Fitting a minibinder to the strands of CheW

An exposed stretch of β structure poses a mixed chemical problem. Its backbone needs hydrogen-bond partners, its nonpolar side chains favor burial, and its charged groups resist losing water. This site on CheW, a chemotaxis coupling protein from Spirochaetales, had all three features, with valines and leucines lying among glutamates and an arginine on a nearby loop. The structures described here were computed, and every verdict on binding was a prediction drawn from a modelled interface, with nothing measured.

The target sequence was: MNRQFLSFSLQDTLYAVEVSQVQEVLEYAQPVRLPCTANYVEGLINSRGEGISVINLRTKFDLEQTEHDKNTRIIVLEVSHSGGAAERVTTFGAIADSVEEVIELDDKSIEPAPKFGNSIAGEFIRGIGKKDDRFIVILDVDKIFSEEEAASLHVS

The starting binder, 86 residues long, was: SKNIFENFSSPNLRMTMLLSEGPSGRVLMYVKVRPEPGASDEEFDELIRFLERIADRVESPNMRRAIYEAIEIVREAREEFRRRRQ

Modelled complex:
């Protein structure tokens, strides 16, 4: 079964998320900083009257920081958590150094992530894909945040 | 040129279009049309005109064909929306 992904970069590594979870791809705009939030939360942006938490994936993945530039994008993602009595759906923005392209991968071509240390990124890596001699880290967006973390991203 | 990432927004209608053209000329396309209750025929027409303007300025024939395919997806979404309101 072929699936489509949106690829993006952080540092020198390609990542991808399933396009079905992508709501928007926005040019970077400085979020409104909030006090007393997790270090990976840069702040809020306004999307049609709704406040969307903007997440610094470099911080969440414990990567080196960089200055934002004209290539920086915010990928607005939908995350669902199943559990308890009801499924919960959350929307957040993820900062990417650049958004690269839509790609198509066969599920059978996605390899399990190799164990290469104690990186927390391994918890939300769906697998490793390959395109044009480059490896692509396929993310399981629903696992990037625990149910508790996802609840803390809610804005009222 | 190689990628088109566009968002459309009006009071009761949104659309996200992600297009990428590969070396073979094949265009991978993802189009999500999100009408809210109250979306009007005029909003769908505005979206179609928005896509037509993109198609007019795109140089790649393969990308232009993909955008016309997206327009058809929007027309289908409008018809489905109309049926659910009837």
């Amino acid at each position: 079964m072929n699936r489509q992904f949106l690829s993006f970069s952080l540092q020198d590594t390609l990542y991808a998320v399933e396009v079905s979870q992508v709501q928007e791809v926005l040019e970077y705009a400085q979020p409104v900083r909030l006090p007393c939030t997790a270090n990976y939360v840069e702040g809020l942006i306004n999307s049609r009257g709704e406040g969307i938490s903007v997440i610094n994936l470099r911080t969440k993945f414990d990567l080196e920081q960089t200055e934002h530039d004209k290539n920086t994008r915010i990928i607005v993602l939908e995350v669902s958590h199943s559990g308890g009595a009801a499924e919960r759906v959350t929307t957040f923005g993820a900062i990417a150094d650049s958004v690269e392209e839509v790609i198509e991968l066969d599920d059978k071509s996605i390899e399990p992530a190799p164990k290469f240390g104690n990186s927390i990124a391994g918890e939300f890596i769906r697998g490793i894909g390959k395109k044009d001699d480059r490896f692509i880290v396929i993310l399981d967006v629903d696992k990037i945040f625990s149910e508790e973390e996802a609840a803390s991203l809610h804005v009222s | 040129s190689k990628n088109i990432f566009e968002n459309f927004s009006s009071p009761n209608l949104r659309m996200t279009m992600l297009l990428s053209e590969g070396p073979s000329g094949r265009v991978l396309m993802y189009v999500k049309v999100r009408p809210e209750p109250g979306a009007s025929d005029e909003e769908f027409d505005e979206l179609i005109r928005f896509l037509e303007r993109i198609a007019d300025r795109v140089e790649s024939p393969n990308m232009r064909r993909a955008i016309y395919e997206a327009i058809e997806i929007v027309r289908e979404a409008r018809e489905e929306f109309r049926r659910r309101r009837q």

The binder met CheW with three strands. On the first, Asn3 and Asn7 hydrogen-bonded to the target backbone, while Phe5 lay against target Leu6 and Val99. The second contributed Arg14, Thr16, Leu18 and Ser20, and the third Arg26, Leu28, Tyr30 and Arg34. A script chose the mutations, applying each set to the best design so far, called the parent.

The first design, Ser10→Thr + Tyr30→His, was a far better predicted binder than the start. On the first strand, Thr10 kept the backbone hydrogen bond that serine had made to target Arg48. On the third, His30, like tyrosine, rested against target Val19 and bonded to its backbone, but gave up the packing against target Ser20. The smaller ring may have made this bond with a more comfortable fit, although the contacts did not explain so large a gain. Both mutations were carried forward in the new parent.

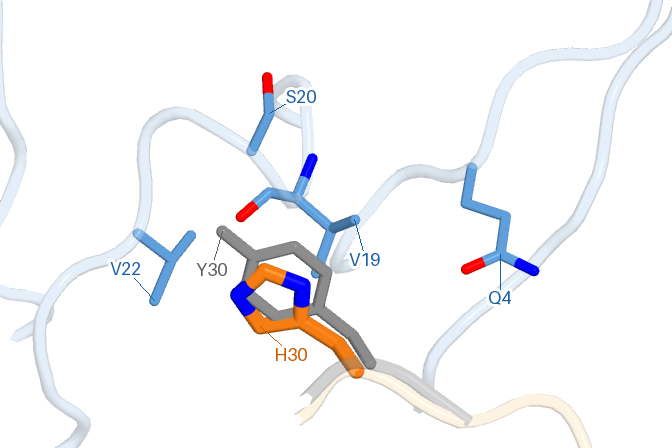
Tyr30→His near target Gln4, Val19, Ser20 and Val22, with the old side chain gray, the new one orange and target residues blue. These views use one predicted model apiece and draw its polar contacts as dashes; a bond that most other predictions lack is treated as absent in the text.

Ser9→Glu + Leu13→Phe was predicted to bind more weakly and was dropped. Binder Ser9 had hydrogen-bonded to target Arg48, and glutamate replaced that bond with packing and a salt bridge. Position 13, on the second strand, only grazed the same arginine with either side chain. An exposed salt bridge may not repay the cost of desolvating its charges, but the phenylalanine could also have been responsible.

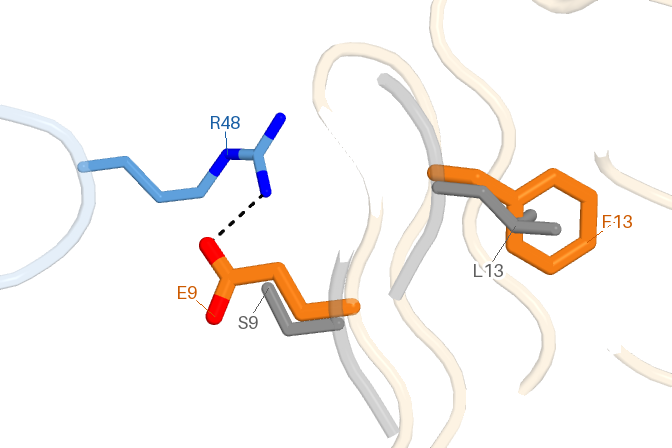
Ser9→Glu + Leu13→Phe beside target Arg48.

Met29→Pro + His30→Tyr gave a far poorer predicted binder. In the parent, Met29 had brushed target Gln4 and His30 had bonded to target Val19, whereas the variant could not be placed reliably on CheW. Proline lacks the amide hydrogen used in strand pairing and may have disrupted the third strand, though its effect could not be separated from that of restoring tyrosine.

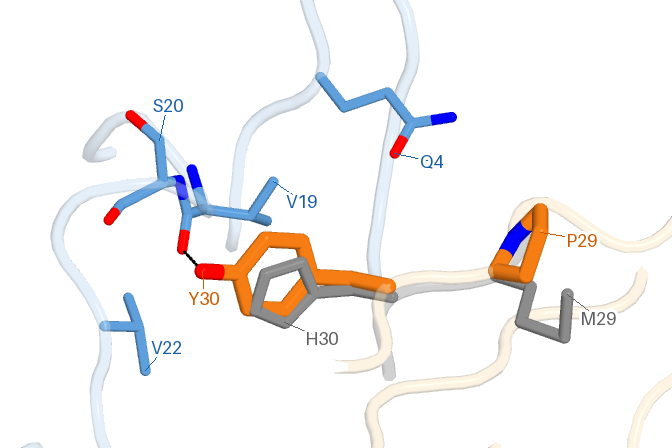
Met29→Pro + His30→Tyr with target Gln4, Val19, Ser20 and Val22.

With Lys2→Glu + His30→Tyr, predicted binding was again much weaker, and no convincing complex emerged. Binder Lys2 had made no lasting contact with CheW, so suspicion fell on the loss of histidine beside target Val19. This design also retained Thr10, suggesting that threonine alone had not produced the earlier gain.

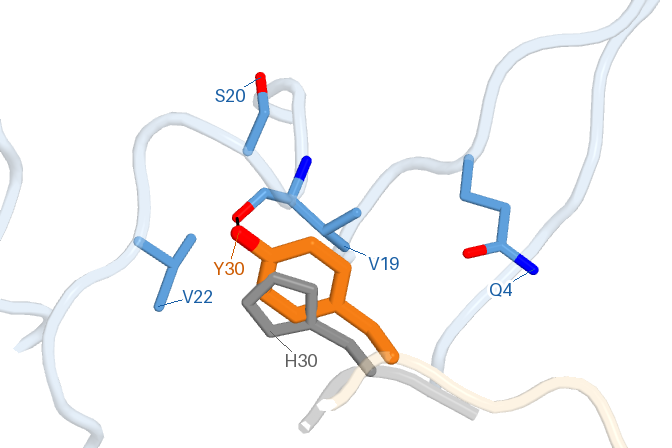
His30→Tyr with target Gln4, Val19, Ser20 and Val22.

Arg14→Met + Arg26→Lys left predicted binding about the same, and the parent was retained. Binder Arg14 had formed a salt bridge with target Glu24 and a hydrogen bond with target Ser47, but it also lay against the like charge of target Arg48. Methionine packed against both Glu24 and Arg48, perhaps trading lost polar bonds for relief from repulsion. Lys26 preserved the salt bridge to target Glu104.

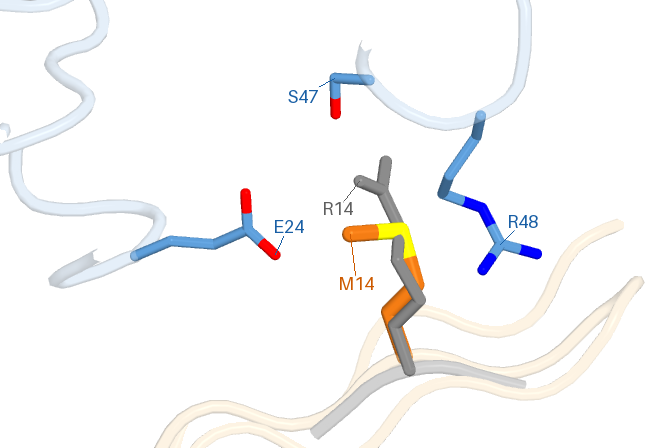
Arg14→Met among target Glu24, Ser47 and Arg48.

Lys2→Glu + Lys32→Arg also made little difference to predicted binding and was not adopted. Binder position 2 stayed clear of the target. On the third strand, Lys32 had only skimmed target Ser20, Val22 and Gln23, while arginine bonded to the backbone of that serine and formed a salt bridge with target Glu78. Added contacts thus brought no evident gain. The tolerance of Glu2 here strengthened the inference that His30→Tyr had been harmful.

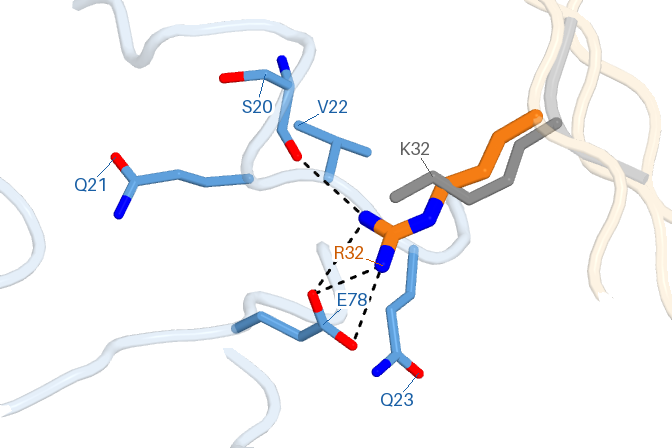
Lys32→Arg near target Ser20, Gln21, Val22, Gln23 and Glu78.

Phe5→Tyr + Arg26→Pro was predicted to bind far more weakly. Tyr5 stayed against target Val99 and gained a hydrogen bond to the backbone of target Glu100, but lost its packing with target Leu6. Pro26 gave up the salt bridge to target Glu104. Elsewhere, binder Thr10 and Pro11 lost their backbone bonds to target Arg48, suggesting a disturbance that spread across the sheet.

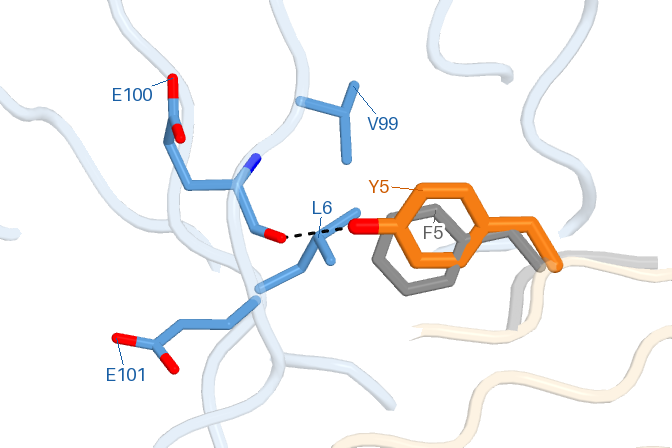
Phe5→Tyr beside target Leu6, Val99, Glu100 and Glu101.

Arg14→Lys + Lys32→Ala produced a much poorer predicted binder, with no dependable placement on the target. The mutations removed the binder's guanidinium group from beside target Glu24 and Ser47, and cut back the side chain that had skimmed target Ser20, Val22 and Gln23. Because position 14 had accepted methionine, Ala32 was a plausible cause, but the light contacts of Lys32 did not account for so large a loss.

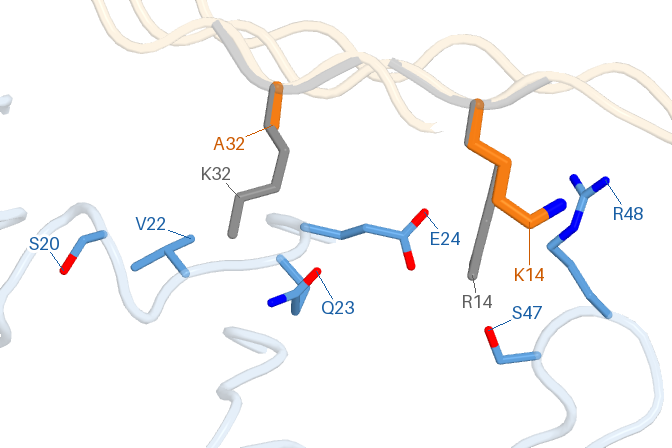
Arg14→Lys + Lys32→Ala laid onto the parent's pose, with target Ser20, Val22, Gln23, Glu24, Ser47 and Arg48.

Phe5→Tyr + Asn12→Ala was a poorer predicted binder than the parent. Binder position 12, in a loop, remained at the fringe of target Arg48. Tyr5 again kept its contact with target Val99 and lost the one with Leu6. The repetition suggested that a hydroxyl group kept the ring from settling on this nonpolar patch, although tyrosine was never tested alone.

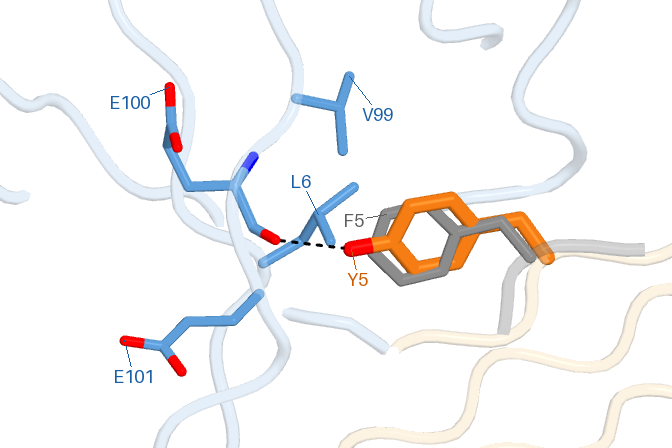
Phe5→Tyr with target Leu6, Val99, Glu100 and Glu101.

For Phe5→Lys + Ser9→Gln, the prediction was far weaker binding, and the bound arrangement was too uncertain to interpret. Lysine put a charge where the binder's ring had covered target Leu6 and Val99, and glutamine lengthened the side chain that had bonded to target Arg48. Either could have unsettled the first strand's fit.

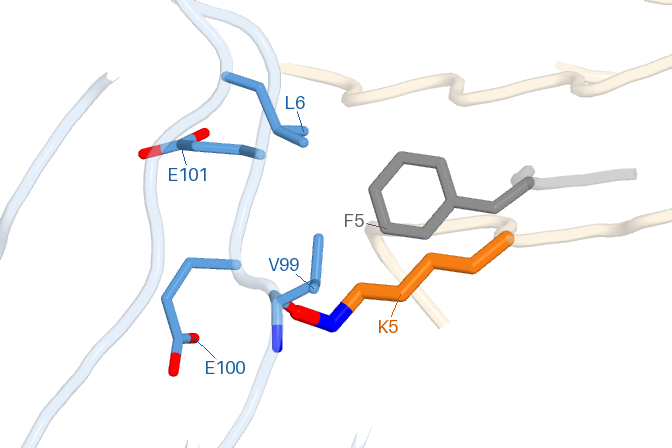
Phe5→Lys near target Leu6, Val99, Glu100 and Glu101.

Ser9→Trp + Ser20→Asn was likewise a far poorer predicted binder, lacking a credible complex. The binder's Ser9 had bonded to target Arg48, while its Ser20 had nestled against target Val102 and bonded to that residue's backbone. Serine makes such bonds at short range, and larger side chains may not have fitted at one or both sites.

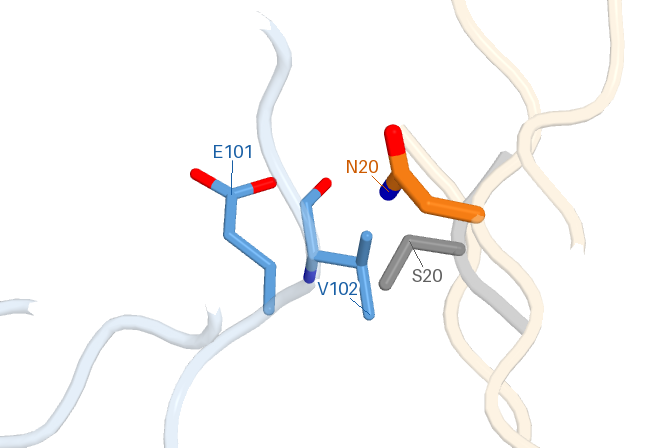
Binder Ser20→Asn beside target Glu101 and Val102.

Thr16→Leu + Gly22→Glu was predicted to bind far more tightly. On the second strand, Thr16 had touched target Gln23 and bonded to its backbone. Leucine surrendered that bond but spread across target Val22, Gln23 and Glu24, and binder Leu18 gained packing against target Val19. Broader nonpolar burial probably outweighed the lost bond, since even glutamine and glutamate offer methylene groups for packing. Binder position 22 made no persistent contact before or after, though an indirect contribution remained possible. This design became the parent, carrying both mutations forward.

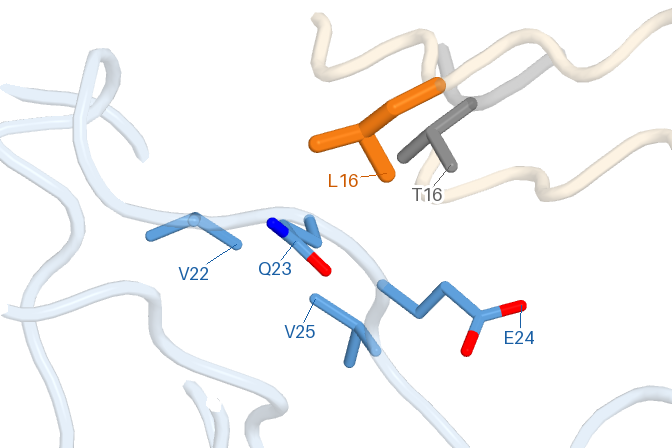
Thr16→Leu with target Val22, Gln23, Glu24 and Val25.

Phe5→Ile + Arg14→Asp was predicted to bind more weakly than this new parent. Ile5 kept target Val99 and reached Val25, but left Leu6 and Glu100. Asp14 turned the repulsion with target Arg48 into a salt bridge, yet binder Ser9 lost its bond to that arginine. Binder Leu18 also gained contact with target Val102. The new interactions apparently did not compensate for those they displaced.

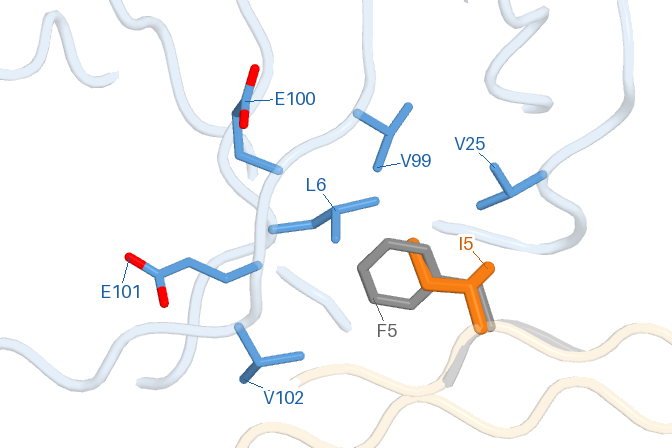
Phe5→Ile among target Leu6, Val25, Val99, Glu100, Glu101 and Val102.

Met15→Phe + Glu43→Asp was about level with the parent in predicted binding and was not kept. Neither binder position, one on the second strand and the other in the first helix, engaged CheW consistently in either form. Side chains alternate faces along a strand, so residue 15 probably pointed away from the surface that its neighbors contacted.

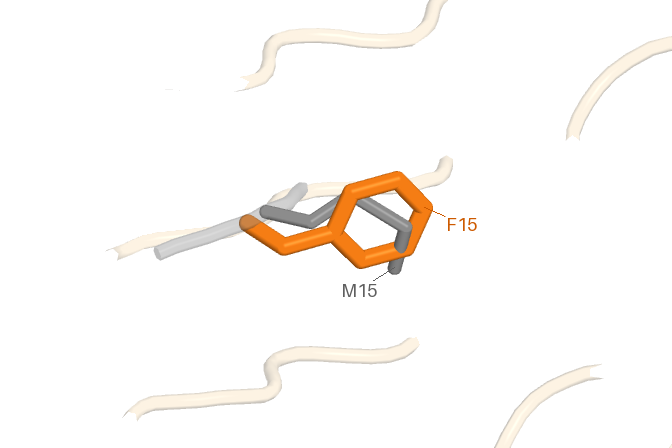
Met15→Phe, with no target residue close enough to be drawn.

Asn7→Ile + Ser9→Ile made a far poorer predicted binder. Asn7 had lain against target Glu24 and bonded to the backbone of target Val25, whereas isoleucine made only glancing contact with Val25 and Leu26. Ile9 touched target Arg48 without serine's hydrogen bond, and binder Leu16 lost its packing with Glu24. This part of the first strand appeared to need polar side chains.

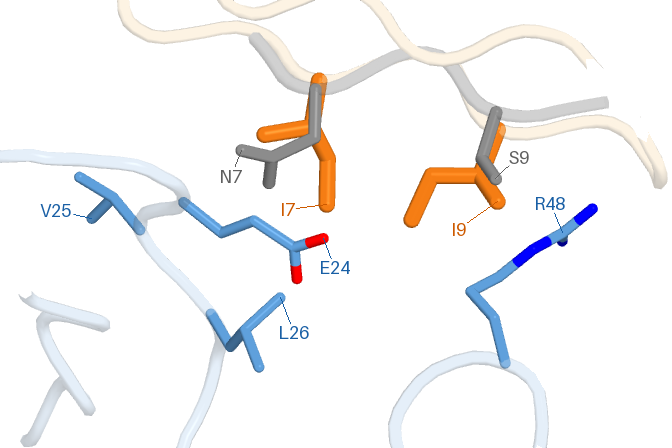
Asn7→Ile + Ser9→Ile near target Glu24, Val25, Leu26 and Arg48.

Leu16→Tyr + Lys32→Ala was predicted to bind much more weakly, and no trustworthy complex was obtained. Tyrosine may have been too bulky for leucine's place against target Val22, Gln23 and Glu24. Alanine, meanwhile, could not supply the hydrogen bond that Lys32 made in this parent to the backbone of target Ser20. Both designs containing Ala32 had now fared badly, though each carried another mutation.

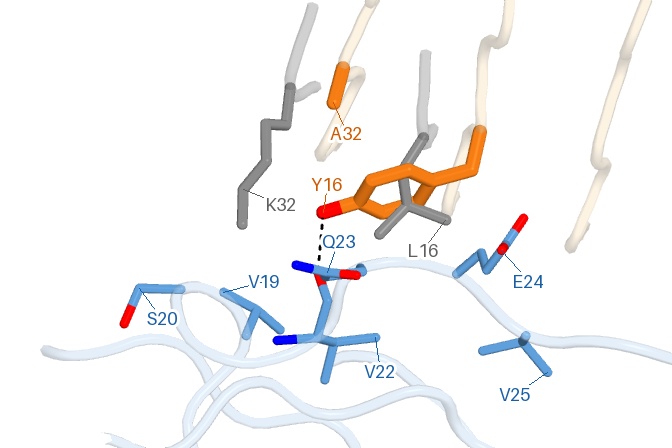
Leu16→Tyr + Lys32→Ala with target Val19, Ser20, Val22, Gln23, Glu24 and Val25.

Pro11→Asp + Ser20→Phe yielded a much poorer predicted binder. In the binder's loop, Asp11 lost the backbone bond that proline had made to target Arg48. Phe20 leaned on target Glu101 and Val102 but lacked serine's bond to the Val102 backbone. Binder Asn3 and Phe5 also lost packing against target Glu101 and Glu100, respectively. A looser loop, a ring wedged into the interface, or both could have been responsible.

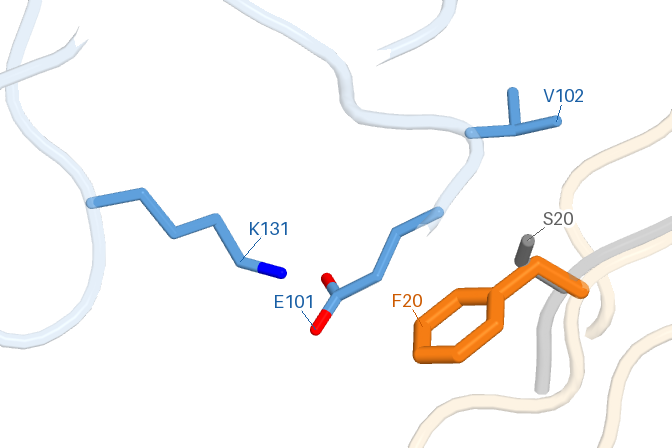
Binder Ser20→Phe near target Glu101, Val102 and Lys131.

The best design overall was therefore Ser10→Thr + Thr16→Leu + Gly22→Glu + Tyr30→His. It was a far better predicted binder than the start, and its interface was modelled with confidence.

Its sequence was: SKNIFENFSTPNLRMLMLLSEEPSGRVLMHVKVRPEPGASDEEFDELIRFLERIADRVESPNMRRAIYEAIEIVREAREEFRRRRQ

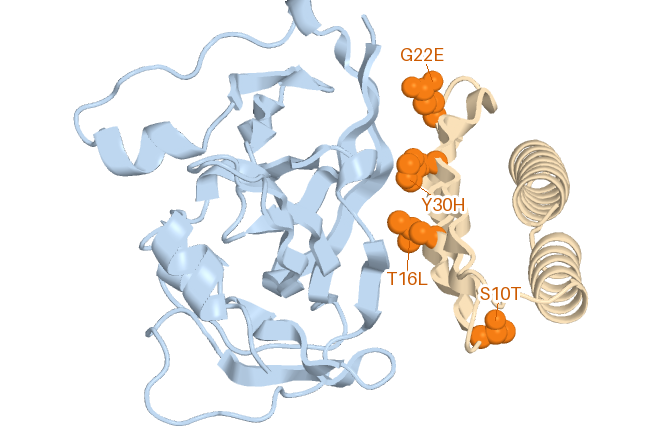
The whole final complex, with the target pale blue, the binder pale orange and side chains that differ from the start as orange spheres.

Taken together, the predictions favored a sheet that combined nonpolar packing with hydrogen bonds to CheW's backbone, although paired mutations left each individual preference an inference. For packing, they favored phenylalanine at binder position 5 over target Leu6 and Val99, and leucine at 16 across target Val22 to Glu24, supported by the unvaried Leu18 and Leu28. For hydrogen bonding, they favored compact polar side chains: Asn7, Ser20 and His30 toward the backbone of target Val25, Val102 and Val19, respectively, and Ser9 toward target Arg48, which the backbone of Thr10 and Pro11 also held. Binder Asn3 and Arg34 added backbone bonds but were never varied. Lysine or arginine served at binder position 26, opposite target Glu104, and at 32, near target Ser20.

The predictions disfavored designs with proline in the third strand, bulky rings at binder positions 16 or 20, tyrosine at 30, alanine at 32, or any tested replacement of Phe5 or Ser9. They also gave no support to adding a salt bridge with target Arg48 at the expense of its hydrogen bond to binder Ser9.